# A nanobody against replication termination protein

The target is replication termination protein from Bacilli: MGRSTFVIKQRAFLKLYMIHEAEKGRLYGLQILENLQDYFKDLGYRPTKSEVYKSLHELLKDGYLTREPIIKEGTEMQTLYIYRIGDKEKVKAYKDTIKADLDRSIALLKRALKDNYSQKRG

The starting nanobody, numbered sequentially rather than by an antibody scheme: QVQLVESGGGLVQPGGSLRLSCAASGFTSNLYIVAWFRQAPGKEREGVSWLSLEIGRTTYVDSVKDRFTISRHNANNTVYLQMNMLKPEDTAIYYCAARPDVPTGLTEEDFDYWGQGTQVTVSS

A model of the two together, with the target as the first chain:
Amino acid sequence: MGRSTFVIKQRAFLKLYMIHEAEKGRLYGLQILENLQDYFKDLGYRPTKSEVYKSLHELLKDGYLTREPIIKEGTEMQTLYIYRIGDKEKVKAYKDTIKADLDRSIALLKRALKDNYSQKRG
Amino acid sequence: QVQLVESGGGLVQPGGSLRLSCAASGFTSNLYIVAWFRQAPGKEREGVSWLSLEIGRTTYVDSVKDRFTISRHNANNTVYLQMNMLKPEDTAIYYCAARPDVPTGLTEEDFDYWGQGTQVTVSS
């Protein structure tokens, strides 16, 4: 992750949405990738498996999220989890930082539109 | 940086036992799956056993179930594969591998870190 920022980085954006889904109790199981891909489909954004799961791993490692196994023992080869908010103060601080990144990103893109395009949309 | 070093391979008679060790370094958390893979002569590398470091859940392929046990020693970051009742068809190079514990897959292509392998030979 570079220190100089233009627009918000993809991984920071994905982390924000995984935190959002965890806050709503909807971040669980094996459908995380598909659900994110479906959610942004109308905007033409299809996050990759690598970016989604690296983001999730970092959120867990850094304490933003915690998780519990859904299945204790059985024939399944991979453990299923439900994800929850971990350190609430850390999440709040992160969301404040991402808000600033979002505001900068919007301002940059709006200036580009204003300076380079004369028409207003309805 | 994760590094994995296997040891404990060797020659053993059918019905014998061996314990493989995987010394791991560079894990900054328990958010990894460690696994043993094997490659027999002329065959593709296949998964044998998997261990979630966070919760201790273990998984085995059917051909080794009840004969092999994957475990770990908390004090020294070592993962073991205890192999009992060995058969000639268990002859292979055994590899230790690791990946982040996220909902991806458990096949060879899903693992990021690999050891160099240790030879296990079961004489017929």

Every structure and binding effect described here comes from computation, not experiment.

## Around the target's T75–L80 loop

Q: In trial 1, the binder's CDR3 residue L106 rests against target M77 and Q78. What does L106→N do to target engagement?

A: Stronger engagement is predicted. N106 hydrogen-bonds to the target's M77 backbone, and binder T104 gains a backbone hydrogen bond to target K49, though binder L31 leaves target H57. An amide probably suits the loop's exposed backbone better than leucine does. This design becomes the template, the best so far, on which further mutations are made.

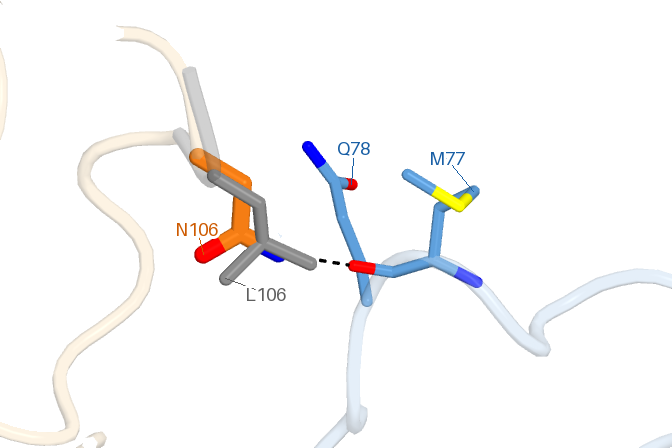
L106→N beside target M77 and Q78, with the old side chain gray, the new one orange and target residues blue. Here and below, any dashes link polar atoms that lie close in one sampled model; the text counts only contacts that most of the models share.

Q: In trial 2, CDR2 residue R57 hydrogen-bonds to target T79 and the Q78 backbone. Should R57→A be considered a gain-of-binding variant?

A: No, it is predicted to lose binding. Alanine only grazes T79, and binder D101 loses its hydrogen bond to target Y81. Reaching this loop seems to take a long hydrogen-bond donor. R57 stays.

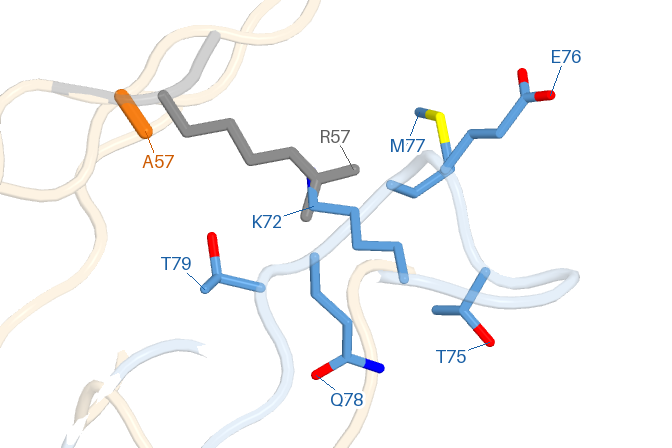
R57→A beside the target segment from T75 to T79.

## Across the target's helix, strands and loop

Q: Trial 3 pairs D101→L with T104→G in CDR3. D101 forms a salt bridge with target R67 and hydrogen-bonds to R67 and Y81, while T104 touches target K49 and Y53. Might this variant bind more poorly?

A: Yes, far poorer binding is expected, and no reliable pose emerges. Leucine cannot pair with arginine, and glycine may loosen the loop, but either could be responsible. The template stands.

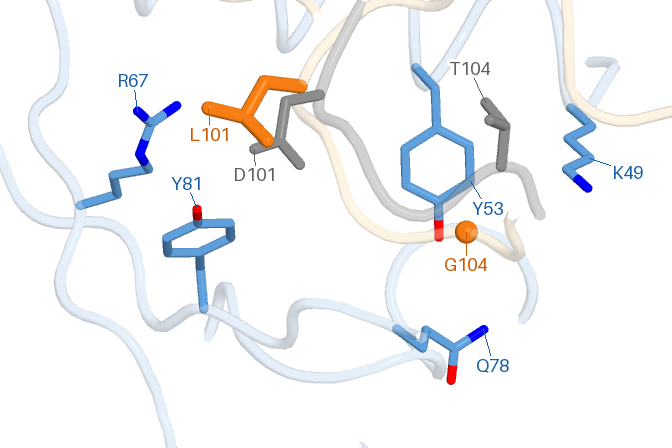
D101→L and T104→G with target K49, Y53, R67 and Y81.

Q: In trial 4, CDR2 residue W50 lies against target M77. Suppose W50→T were introduced. What would happen to binding?

A: It would probably weaken. T50 has no lasting target contact, and binder N106 loses its bond to M77, although binder R57 now leans on target Q78. The broad indole likely holds the methionine in place. W50 is retained.

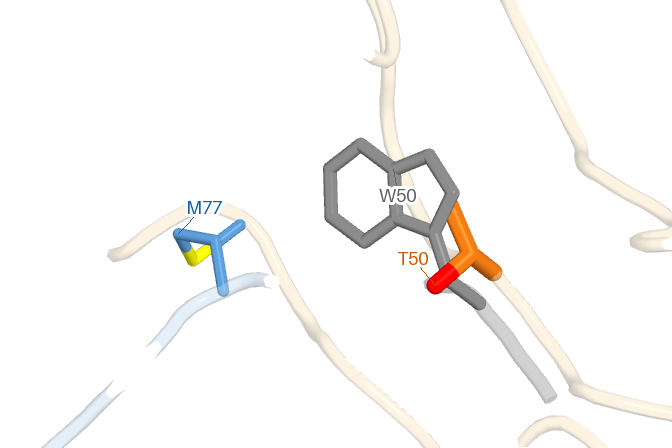
W50→T near target M77.

Q: Trial 5 combines Y32→S in CDR1 with E54→Y in CDR2. Y32 touches target H57, and E54 forms a salt bridge with target R67. How should engagement respond?

A: Much weaker engagement is predicted, with no dependable placement on the target. An aromatic contact and a charge pair are removed together, so this trial cannot separate their effects. Neither mutation is kept.

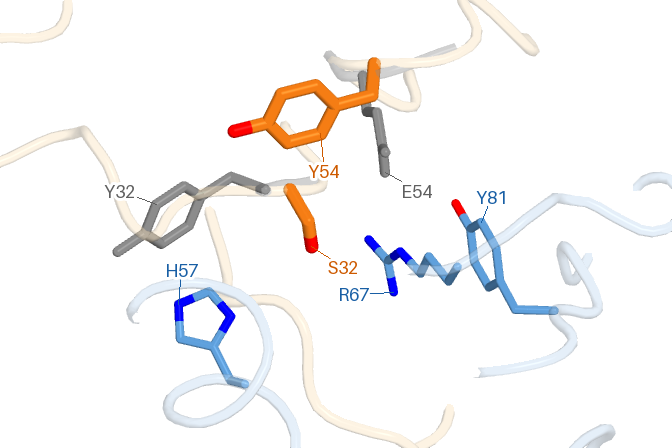
Y32→S and E54→Y, overlaid on the template's pose, with target H57, R67 and Y81.

Q: Trial 6 makes T59→I in CDR2 and D110→Y in CDR3. T59 sits against target M77, and D110 pairs with target K49. Should we expect a gain of binding?

A: No, a large loss is predicted, and the pose is uncertain. Removing the acid opposite K49 is a plausible cause, but isoleucine might also crowd the M77 loop. Both mutations are dropped.

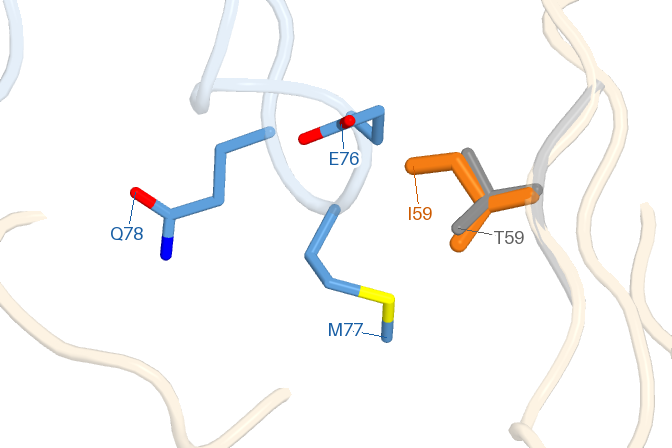
T59→I, overlaid on the template's pose, beside target E76, M77 and Q78.

Q: Trial 7 returns to Y32, the CDR1 ring against target H57. Might Y32→E alone bind more poorly?

A: Yes, much poorer binding is expected, with no convincing bound arrangement. The ring may support the neighbouring binder loops, or a negative charge may fit badly here. Y32 remains.

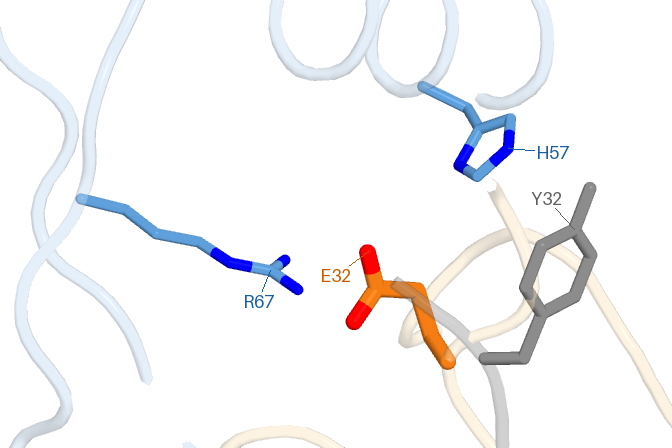
Y32→E, overlaid on the template's pose, with target H57 and R67.

## CDR3 and the target's Y53, H57 and R67

Q: In trial 8, CDR3 residue V102 contacts target Y53, L56 and H57, while its neighbour P103 contacts target L30 and Y53. Suppose V102→L and P103→E were introduced together. What would happen?

A: Binding would likely improve. L102 keeps Y53 and H57 but leaves L56, and binder Y32 loses contact with H57. E103 nestles among target G29, L30, L80, Y81 and Y83, hydrogen-bonding to Y83 and the Y81 backbone, and through its own backbone to Q78. Glutamate appears to reach polar partners that proline cannot, though its contribution is not isolated. This becomes the template.

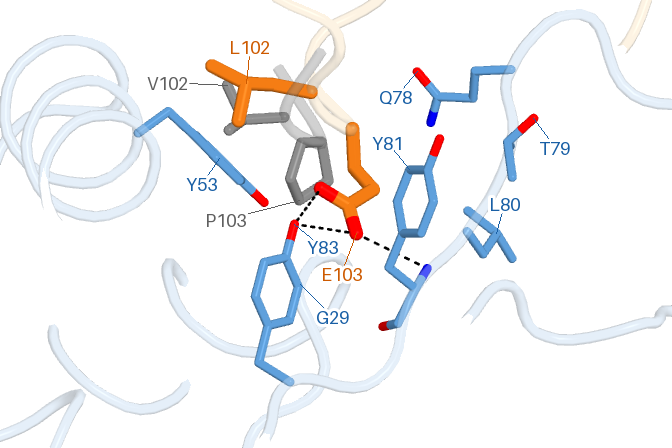
V102→L and P103→E among target G29, Y53, Q78, Y81 and Y83.

Q: Trial 9 changes only the CDR2 acid that pairs with target R67. What is the consequence of E54→S for engagement?

A: Probably far weaker engagement, with no trustworthy pose. Serine is short and neutral, so the lost salt bridge is the likely cause, which would also fit trial 5. E54 stays.

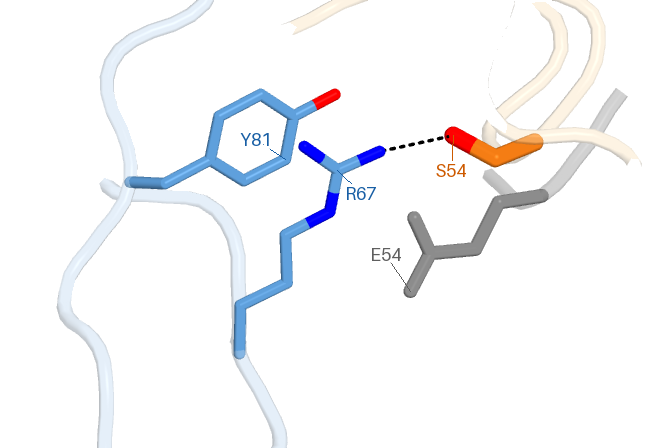
E54→S near target R67 and Y81.

Q: Trial 10 pairs P100→S with D101→M. In CDR3, P100 rests on target H57, and D101 holds target R67 and Y81. Should this count as a gain-of-binding variant?

A: No, it is predicted to lose much of its binding, and the complex cannot be modelled reliably. Serine may relax the loop, and methionine offers R67 no charge. Their effects cannot be separated, and neither is adopted.

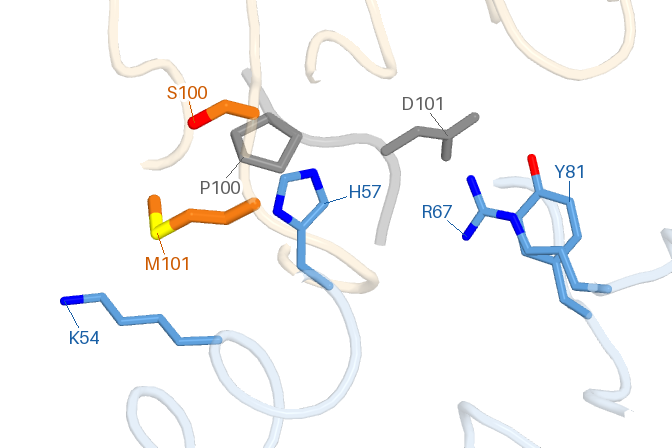
P100→S and D101→M, overlaid on the template's pose, with target H57, R67 and Y81.

Q: Trial 11 combines R57→T with D101→S. R57 here hydrogen-bonds to target T79 and the E76 backbone, while D101 engages target R67 and Y81. Might the variant bind more poorly?

A: Yes, far poorer binding is expected, without a well-defined pose. Small hydroxyl side chains probably replace neither arginine's reach nor aspartate's charge, though either loss could dominate. The template is unchanged.

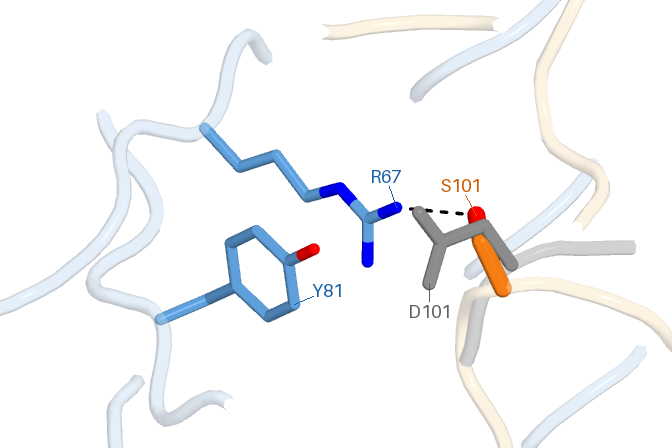
D101→S near target R67 and Y81.

Q: In trial 12, CDR2 residue I55 touches target P69 and T79, and CDR3 residue L102 touches target Y53 and H57. Suppose I55→Q and L102→Y were introduced. What would happen to binding?

A: It would probably weaken. Q55 trades T79 for target Y81, and Y102 keeps only Y53. Binder S29 gains contacts with target H57 and K61, but binder P100 loses H57 and binder T104 loses K49. The larger ring may displace CDR3, although glutamine could also contribute. Both are discarded.

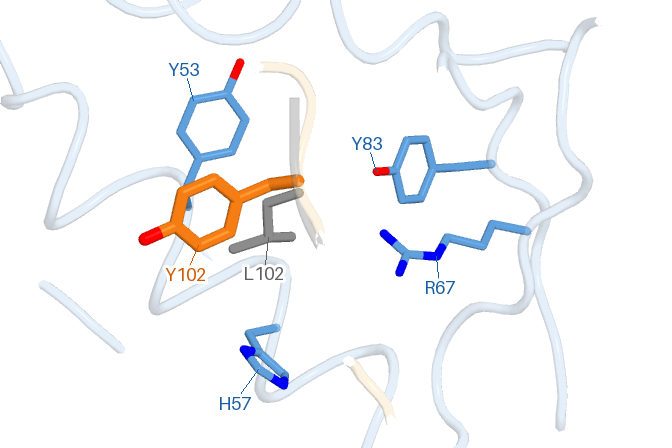
L102→Y among target Y53, H57, R67 and Y83.

Q: Trial 13 makes D101→W and L102→W, replacing the CDR3 contacts with target R67 and Y81 and with target Y53 and H57. What would you predict for engagement?

A: Probably much weaker engagement, with no credible pose. Adjacent tryptophans may be too bulky, and the aspartate's salt bridge is also gone. The template stands.

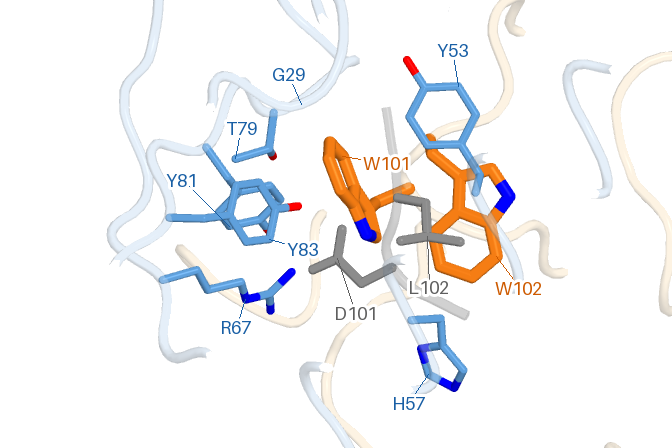
D101→W and L102→W among target Y53, H57, R67 and Y81.

Q: Trial 14 alters only P100, the CDR3 proline against target H57. Should P100→N be considered a gain-of-binding variant?

A: No, a large loss is predicted, and the binder's placement is unresolved. Proline restricts the backbone and may set up the contacting residues that follow it, an idea consistent with trial 10. P100 is retained.

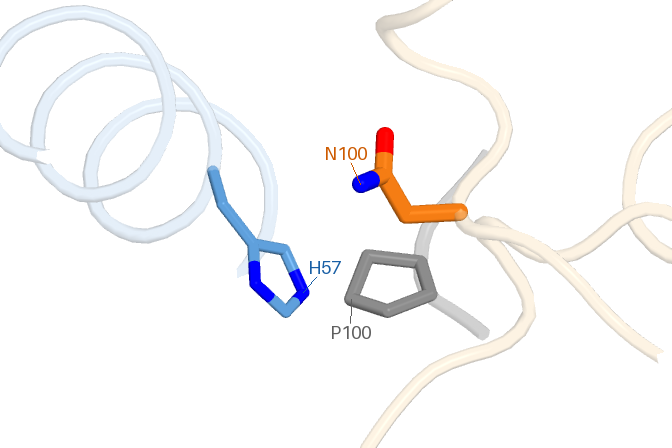
P100→N beside target H57.

## From the helix edge to the target's Y81 and Y83

Q: Trial 15 joins L31→V with D101→K. L31 in CDR1 lies on target H57, L60 and K61, and D101 pairs with target R67. Might this variant bind more poorly?

A: Yes, much poorer binding is expected, with no reliable pose. Lysine would put a positive charge beside arginine, and valine may fall short of the helix. Neither is tested alone or carried forward.

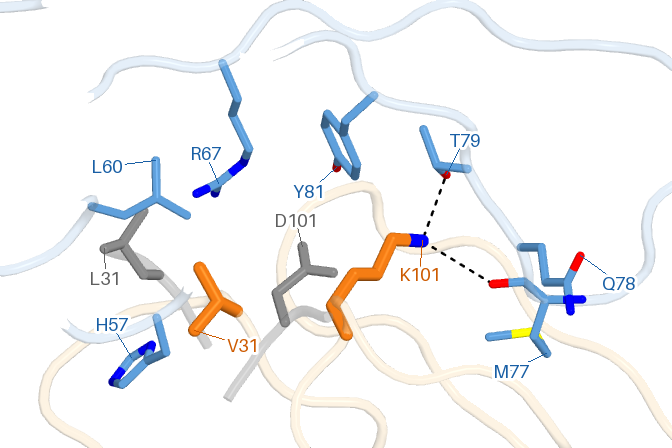
L31→V and D101→K with target H57, L60, R67 and Y81.

Q: In trial 16, CDR3 residue E103 sits by target G29 and L30 and hydrogen-bonds to target Q78, Y81 and Y83. Suppose E103→L were introduced. What would happen?

A: Binding would likely weaken greatly, and no dependable pose is found. Leucine's side chain cannot hydrogen-bond. Proline's cannot either, yet it was tolerated, so leucine's branched shape or lack of backbone restraint may matter too. E103 stays.

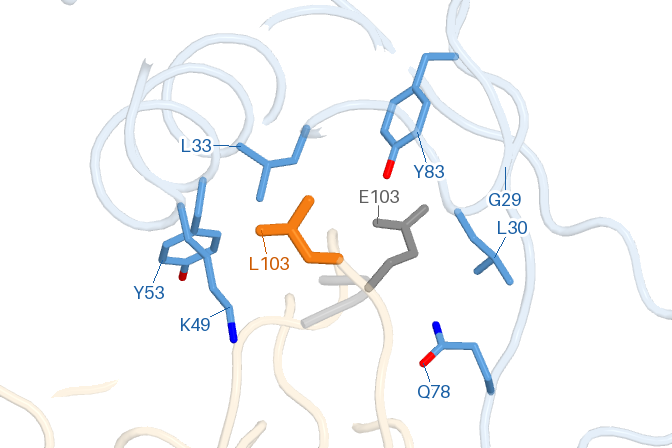
E103→L among target G29, L30, Y53, Q78 and Y83.

Q: Trial 17 pairs I55→L with L102→V, which restores the starting valine. I55 contacts target P69 and T79, and L102 contacts target Y53 and H57. What follows for engagement?

A: Probably stronger engagement. L55 adds target Y81 to its contacts, and V102 adds target L56. Binder Y32 returns to H57, and binder L31 gains a backbone hydrogen bond to it. Both side chains may simply fit more snugly, but neither can be credited alone. This becomes the template.

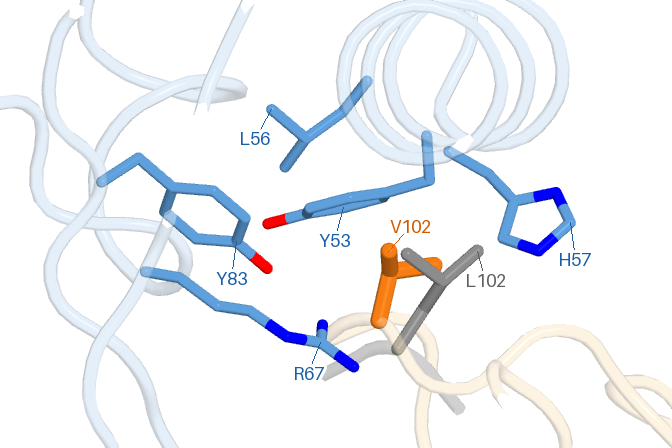
L102→V against target Y53, L56 and H57.

Q: Trial 18 combines T28→D with E103→M. T28 in CDR1 just brushes target K61, while E103 hydrogen-bonds to target Y83 and the Y81 backbone. Should we expect a gain of binding?

A: No, a large loss is predicted. D28 forms a salt bridge with K61, but M103 touches only target Y53. Binder L31 trades its hydrogen bond to target H57 for simple packing, and binder T104 loses its hold on target K49 and Y53. Losing the glutamate's network probably outweighs the new charge pair, in line with trial 16. Neither mutation is kept.

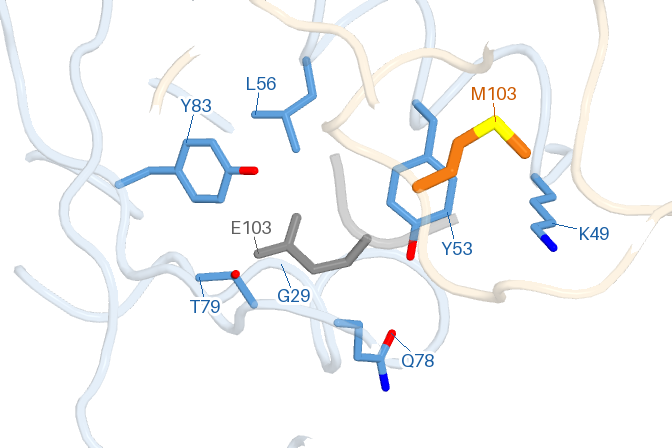
E103→M among target G29, Y53, Q78 and Y83.

## The whole interface

The best design is the template from trial 17, carrying I55→L, P103→E and L106→N. It is predicted to bind far better than the starting nanobody, with moderate confidence in the modelled interface.

Its sequence is: QVQLVESGGGLVQPGGSLRLSCAASGFTSNLYIVAWFRQAPGKEREGVSWLSLELGRTTYVDSVKDRFTISRHNANNTVYLQMNMLKPEDTAIYYCAARPDVETGNTEEDFDYWGQGTQVTVSS

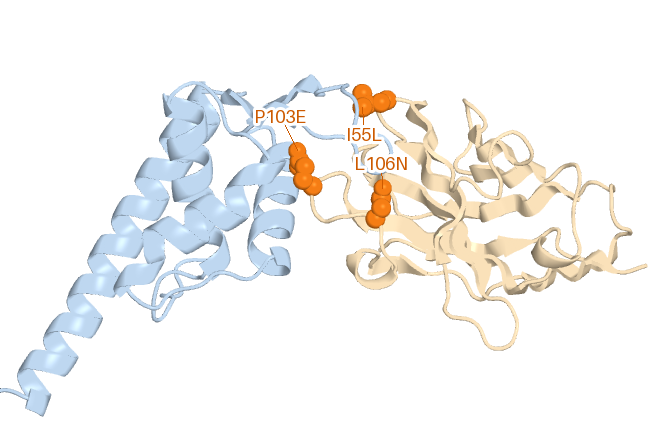
The final complex, with the target pale blue, the binder pale orange and side chains that differ from the start shown as orange spheres.

What does this target want from a binder? The predictions favor acids at its polar sites: binder E54 and D101 facing R67, E103 reaching Y83 and the Y81 backbone, and D110 facing K49. Single mutations support E54 and E103, whereas D101 and D110 were changed only alongside other residues.

Against the target's helix, they favor keeping binder P100 and the aromatic Y32, with compact hydrophobic side chains such as L31 and V102. Along the target's loop, they favor the broad W50 against M77, hydrogen-bond donors at R57 and N106, and an aliphatic residue such as L55 beside P69, T79 and Y81.

The predictions disfavor removing the acids opposite R67, putting leucine or methionine at binder position 103, and shrinking W50 or R57. Large aromatics at 102 also look unpromising, though they appeared only in paired mutations.